The target was the FKBP-type PPIase domain of trigger factor from Streptomyces avermitilis.

Target sequence: GDVVTLDLEAKVDGEVLEDGVAEGVSYTIGSGELLDGIDDAVKGLEAGGETTFTSELKGGSAAGKEAEVTVKVSQVAARELP

Starting antibody Fv, numbered sequentially along each chain: VH: QVQLQESGPGLVKPSETLSLTCTVSGGSISSEYYLWGWIRQPPGKGLEWIGSIDYSGSTYYNPSLKSRVTISVDTSKNQFSLKMNSMTAADTAVYYCARLEREELAFGLKSSQGYPAYWGQGTLVTVSS VL: QSALTQPPSVSGAPGQRVAISCTGSSASGVRYRLMHWYQQLPRTAPKLLIYGSSKRPSGVPDRFSGSQSGTSASLVITGLQPEDEADYFCQSTRVRNNAIVFGTGTKVTVL

All structures and changes in binding were computed predictions, not measurements.

The first step combined VH p.Phe107Arg with VL p.Arg31Lys and p.Leu34Ala. Phe107, in CDR-H3, lay against target Leu8, Glu9, Ala10, Gly20, Val21, Ala22 and Leu35. In CDR-L1, Arg31 formed a salt bridge with target Glu9, and Leu34 rested on target Asp19. In predicted binding, the combination was a long way behind the starting design, which remained the incumbent. No reliable pose emerged. Placing a charge in a largely nonpolar site was a plausible cause, although the VL substitutions could also have contributed.

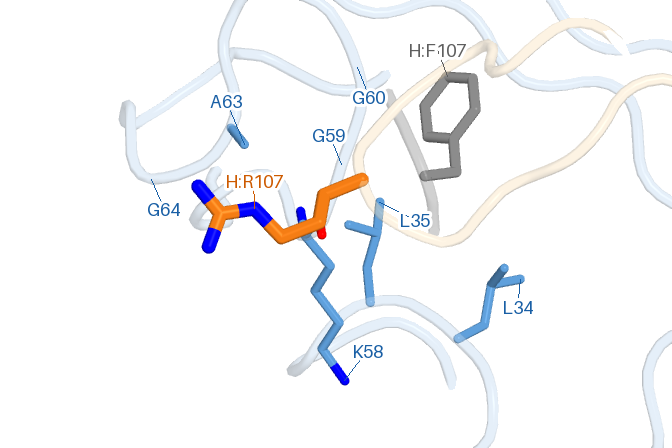
VH p.Phe107Arg laid onto the earlier design's pose near target Leu34, Leu35 and Lys58 to Gly60, with the old side chain gray, the new one orange and target residues blue. Each close-up shows one of several predicted models, with close polar atoms joined by dashes; the discussion ignores those that don't recur across predictions.

The second step paired VH p.Phe107Leu with VL p.Leu34Lys, changing the same aromatic ring and the neighbor of target Asp19. The variant probably bound worse, according to the prediction, and was discarded. Its placement was uncertain. Leucine preserved hydrophobicity but may have filled the site less well than a broad ring, and any attraction between lysine and the aspartate evidently did not compensate.

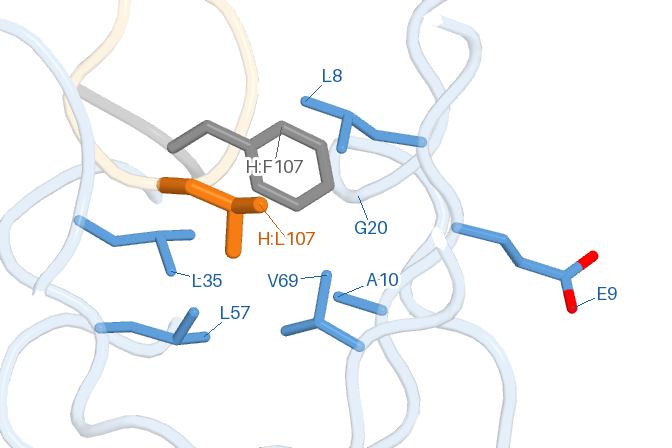
VH p.Phe107Leu with target Leu8, Glu9, Ala10, Gly20, Leu35, Leu57 and Val69.

Next came VL p.Arg31Lys, p.Tyr32Glu and p.Arg33Tyr. Beside the Arg31 salt bridge, Tyr32 grazed target Glu18, and Arg33 hydrogen-bonded to the backbone of target Val21. So substituted, the binder was expected to bind less strongly, and the incumbent stayed. The complex could not be modelled with confidence. The loop had become less positive opposite an acidic surface, and lysine may have lacked the reach and hydrogen-bonding geometry of Arg31.

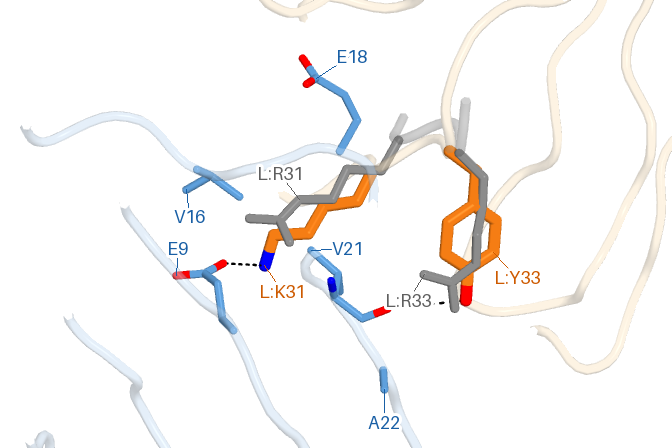
VL p.Arg31Lys and p.Arg33Tyr with target Glu9, Val16, Glu18, Val21 and Ala22.

The fourth step joined VH p.Leu105Ile, at a residue resting on target Asp19, to VL p.Tyr32Glu and p.Arg33Leu, at the contacts with target Glu18 and Val21. Predicted affinity hardly moved, and the variant was not kept. All three new side chains made only glancing contacts. VH Ala106 lost its backbone hydrogen bonds to target Lys58 and Gly59, while VH Phe107 gained contact with target Leu57. VL Tyr32 and Arg33 thus appeared replaceable, which cast suspicion on p.Arg31Lys or p.Arg33Tyr in the preceding step.

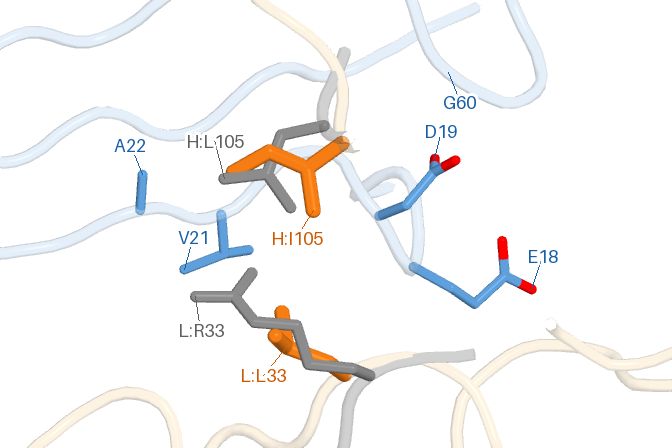
VH p.Leu105Ile and VL p.Arg33Leu with target Glu18, Asp19, Val21, Ala22 and Gly60.

The fifth step introduced VH p.Leu105Phe and p.Leu109Val with VL p.Arg31Gly. The leucines had contacted target Asp19 and target Val25 and Leu34, respectively, and the arginine had paired with target Glu9. The binder showed a loss in computed affinity, leaving the incumbent in place. No dependable pose was found. Glycine could not supply the salt bridge, and a ring at VH 105 may have been too bulky.

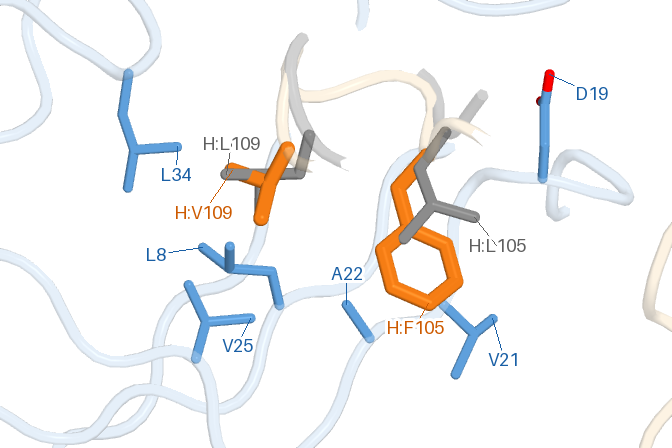
VH p.Leu105Phe and p.Leu109Val with target Leu8, Asp19, Val21, Ala22, Val25 and Leu34.

VH p.Leu109Val, shortening the side chain against target Val25 and Leu34, then returned with VL p.Met35Arg, at a position without stable target contact. The binder was now predicted to bind more readily and became the incumbent. Val109 only brushed target Leu34, Arg35 made no lasting contact, and VL Val95 in CDR-L3 gained packing against target Glu23. These contacts did not clearly explain the gain, though valine now looked an unlikely sole cause of the previous loss.

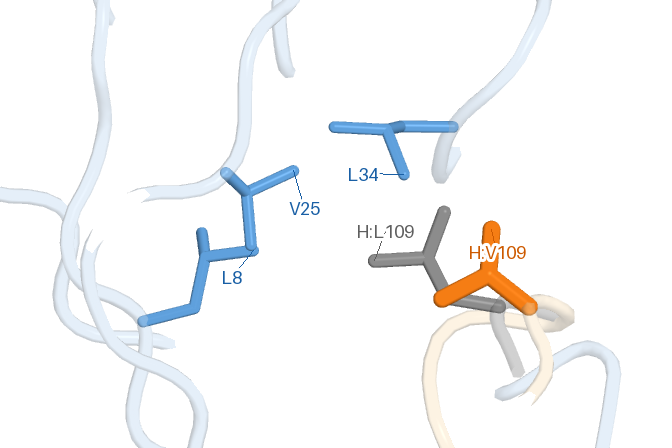
VH p.Leu109Val with target Leu8, Val25 and Leu34.

The seventh step added VH p.Lys110Leu and VL p.Arg33His and p.Leu34Pro. Lys110 had no regular target partner, Arg33 bonded to the backbone of target Val21, and Leu34 by then lay against target Glu18 and Asp19. For predicted binding, this was an improvement over the incumbent, and all three were carried forward. Leu110 stayed clear of the target, His33 lightly touched target Glu18 and Val21, and Pro34 preserved the leucine's contacts. Proline restricts backbone motion and may have steadied CDR-L1, but its effect was not isolated.

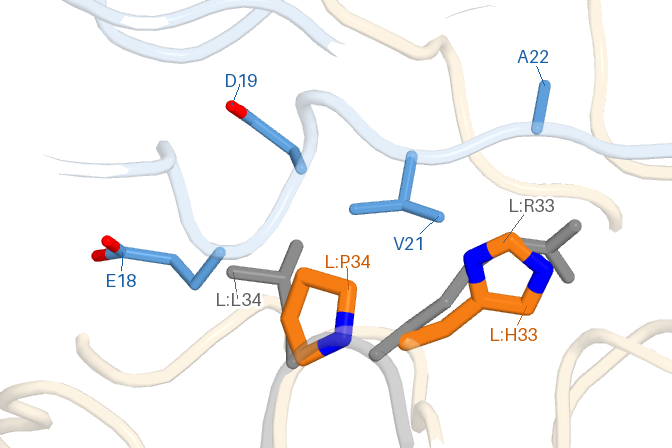
VL p.Leu34Pro and p.Arg33His with target Glu18, Asp19, Val21 and Ala22.

The eighth step made VH p.Glu103Phe and VL p.Ser28Asn and p.Ile100Val, all at loop positions lacking persistent target contact. The modelled variant probably bound better, and it replaced the incumbent. None of the new residues engaged the target. Nevertheless, VH Glu104 gained a hydrogen bond to the backbone of target Gly60, VH Leu105 settled against target Asp19, and VL Arg31 added a salt bridge to target Glu23. The benefit seemed indirect, perhaps arising from loop shape or from one fewer negative charge near an acidic target.

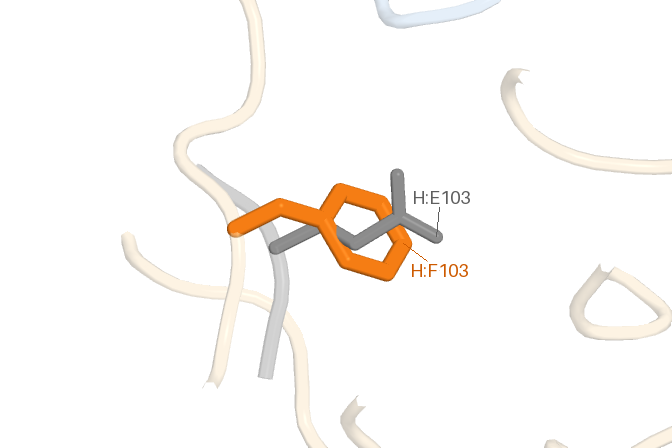
VH p.Glu103Phe, with no target residue close enough to be drawn.

VH p.Ser58Thr, in CDR-H2, followed with VL p.Arg35Met and p.Ala99Pro. Again, none of the old residues held a target contact. This binder was expected to bind about as strongly as the incumbent, which was retained. The replacements also stayed out of the interface. VL framework residue Gly70 gained a backbone hydrogen bond to target Glu18, while VL Arg31 lost its bridge to target Glu23. Since methionine had returned without an overall penalty, VL Arg35 did not appear essential.

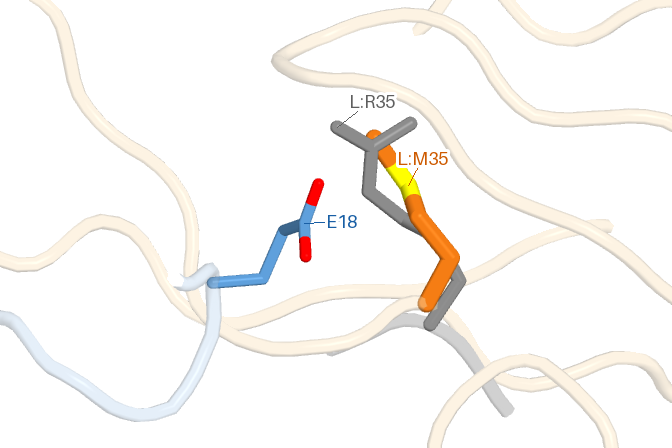
VL p.Arg35Met with target Glu18.

The tenth step combined VH p.Gly108Arg with VL p.Tyr32Ala and p.Arg96Leu. Gly108 skimmed target Lys58 and Gly59, Tyr32 grazed target Glu18, and Arg96 formed a salt bridge with target Glu23. Computed affinity fell sharply, and the variant was dropped. Arg108 pressed against target Lys58 and Gly59, and Ala32 against target Val16, but Leu96 had no stable partner. VH Glu104 lost its hold on target Gly59 and Gly60, and VH Ala106 its bond to target Lys58. New packing apparently could not repay the lost salt bridge and hydrogen bonds.

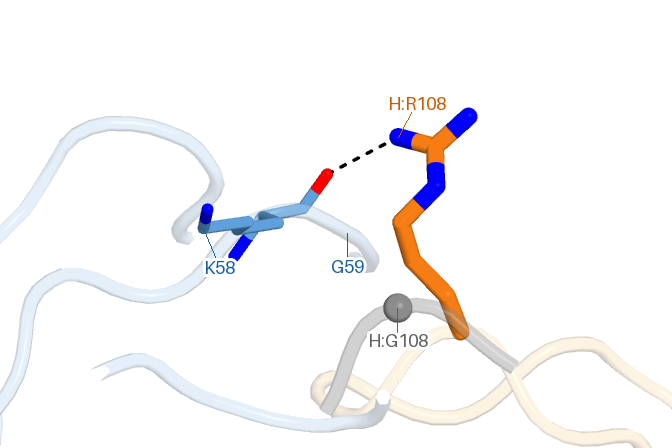
VH p.Gly108Arg with target Lys58 and Gly59.

The next step brought together VH p.Phe107Val and VL p.Pro34Arg and p.Arg96Leu. These replaced the ring in the nonpolar site, the proline against target Glu18 and Asp19, and a partner of target Glu23. The binder showed a large loss in predicted affinity and was set aside. It had no trustworthy pose. Valine probably left much of the ring's space empty, and leucine could not pair with glutamate.

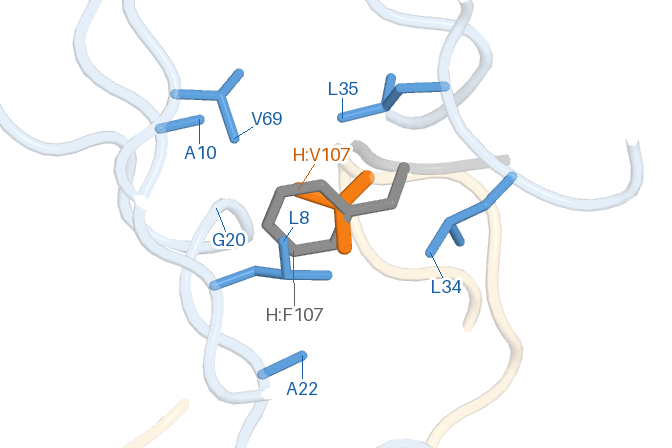
VH p.Phe107Val with target Leu8, Ala10, Gly20, Ala22, Leu34, Leu35 and Val69.

The twelfth step made VH p.Glu32Arg and p.Val109Ile with VL p.Val30Gly. Of the old residues, only Val109 met the target, lightly, at Glu33 and Leu34. The binder was now expected to bind far less readily, so the incumbent stood. Ile109 reached target Val25, while the other replacements made no lasting contact. Despite some new contacts elsewhere, VL Arg31 lost both its bridge to target Glu9 and its packing on target Val21, and VH Glu104 lost its bond to target Gly60. A flexible glycine beside Arg31 may have loosened CDR-L1, or the larger isoleucine may have shifted CDR-H3.

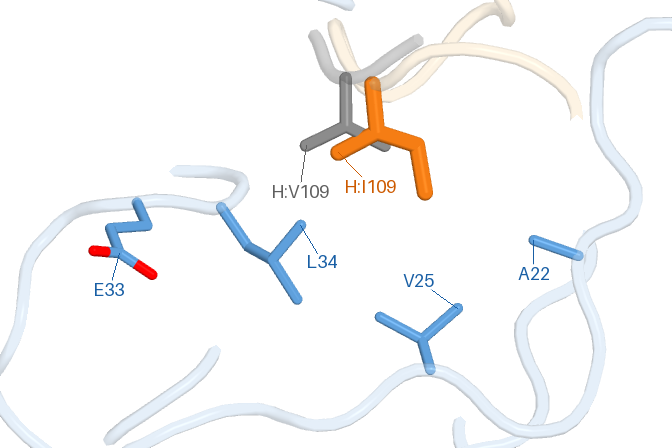
VH p.Val109Ile with target Ala22, Val25, Glu33 and Leu34.

VH p.Phe107Arg and p.Gly108Arg were then made together, at the nonpolar site and beside target Lys58 and Gly59. In modelled binding, the pair was a major retreat from the incumbent and was rejected. No convincing pose resulted. One charge probably faced hydrophobic side chains, while the other crowded a positively charged lysine.

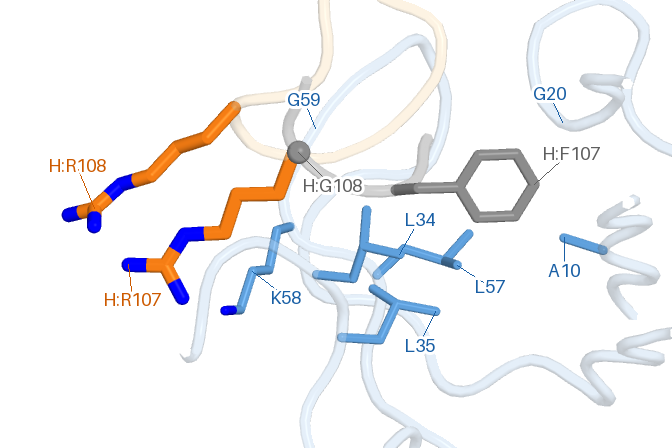
VH p.Phe107Arg and p.Gly108Arg laid onto the earlier design's pose, with target Ala10, Gly20, Leu34, Leu35 and Leu57 to Gly59.

The fourteenth step used VH p.Leu105His and p.Gly108Ala, changing the residues next to target Asp19 and target Lys58 and Gly59. By prediction, the variant probably bound much worse, and it was not adopted. His105 contacted target Ala22 in place of Asp19, Ala108 leaned on target Lys58, and VH Phe107 traded target Val21 for Val69. The loop seemed to have been reseated, whether by the polar ring or by the methyl group added to glycine.

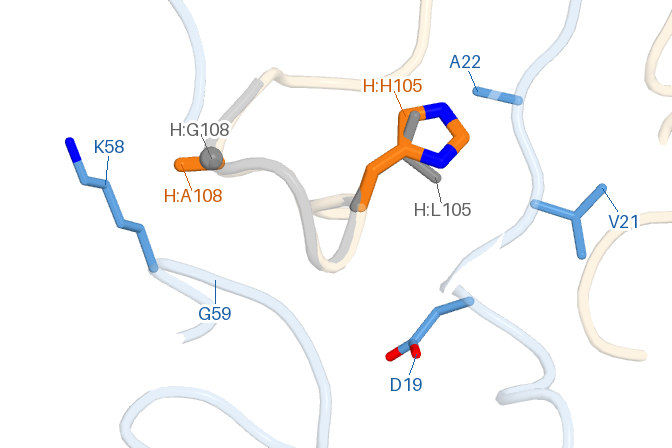
VH p.Leu105His and p.Gly108Ala with target Asp19, Val21, Ala22, Lys58 and Gly59.

VH p.Glu104Tyr, p.Ala106Ile and p.Phe107Lys came next. Glu104 held target Gly59 and Gly60, and Phe107 occupied the nonpolar site. Ala106 touched target Leu57 and made backbone-to-backbone hydrogen bonds with target Asp19, Lys58 and Gly59. The resulting binder was predicted to bind far less strongly, and the incumbent was kept. Its pose was unresolved. Burying lysine was probably costly, and a branched isoleucine may have prevented the close approach that backbone bonding requires.

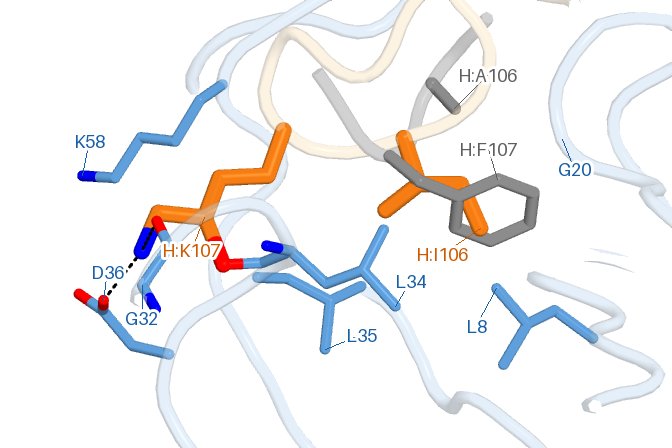
VH p.Phe107Lys and p.Ala106Ile with target Leu8, Gly20, Gly32, Leu34, Leu35, Asp36 and Lys58.

The sixteenth step paired VH p.Leu105His, beside target Asp19, with VL p.Val95Ile, which enlarged a residue lying across target Val21, Ala22 and Glu23. Predicted affinity moved steeply downward, and the incumbent remained. Ile95 kept the valine's contacts, whereas His105 again moved to target Ala22. The bonds from VH Glu104 to target Gly60, VL Arg31 to target Glu23, and VL His33 to the backbone of target Val21 all disappeared. Histidine, shared with the fourteenth step, was the likelier cause, though it was never tested alone.

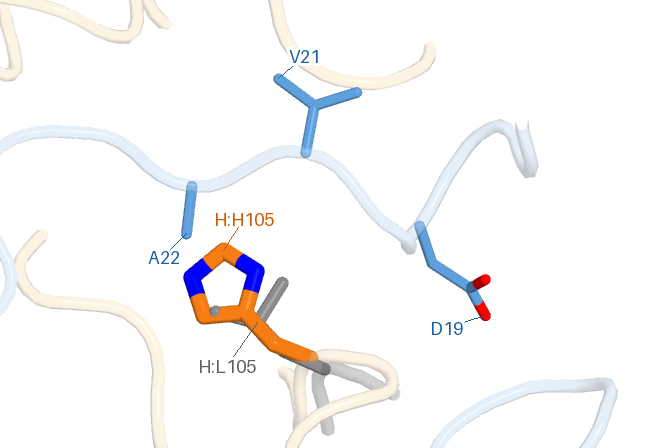
VH p.Leu105His with target Asp19, Val21 and Ala22.

The best design overall came from the eighth step. It carried VH p.Glu103Phe, p.Leu109Val and p.Lys110Leu, and VL p.Ser28Asn, p.Arg33His, p.Leu34Pro, p.Met35Arg and p.Ile100Val. It was predicted to bind far better than the starting design, through a confidently modelled interface.

Final sequence: VH: QVQLQESGPGLVKPSETLSLTCTVSGGSISSEYYLWGWIRQPPGKGLEWIGSIDYSGSTYYNPSLKSRVTISVDTSKNQFSLKMNSMTAADTAVYYCARLERFELAFGVLSSQGYPAYWGQGTLVTVSS VL: QSALTQPPSVSGAPGQRVAISCTGSSANGVRYHPRHWYQQLPRTAPKLLIYGSSKRPSGVPDRFSGSQSGTSASLVITGLQPEDEADYFCQSTRVRNNAVVFGTGTKVTVL

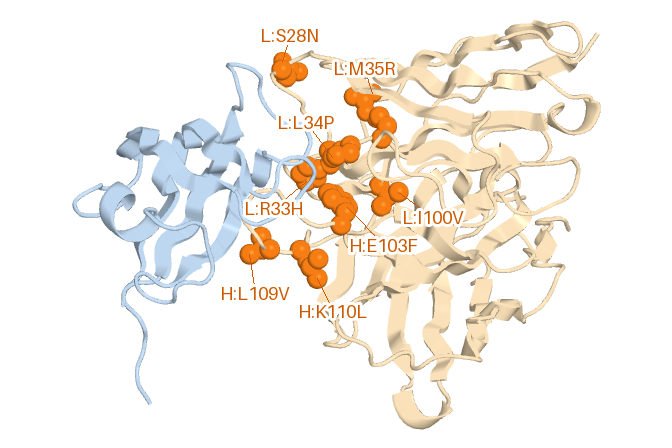
The whole final complex, with the target pale blue, the binder pale orange and side chains that differ from the start as orange spheres.

Taken together, the predictions favored a CDR-H3 with phenylalanine at VH 107, set against target Leu8, Ala10, Val21, Ala22 and Leu35. Around it they favored an aliphatic residue at VH 105, small residues at VH 106 and 108, and Glu104, preserving hydrogen bonds to the backbone of target Asp19 and Lys58 to Gly60. From VL, they favored arginines at 31 and 96 for target Glu9 and Glu23, with Val95 across the intervening strand surface. VL His33 bonded to the backbone of target Val21, Pro34 covered target Glu18 and Asp19, and framework Gln68 also met Glu18.

The predictions disfavored variants with a charged or smaller residue at VH 107, a ring at VH 105, any side chain at VH 108, or a replacement for VL Arg31 or Arg96. Because substitutions always came in groups, these preferences remained inferences. Every predicted gain left those core residues intact and altered their surroundings.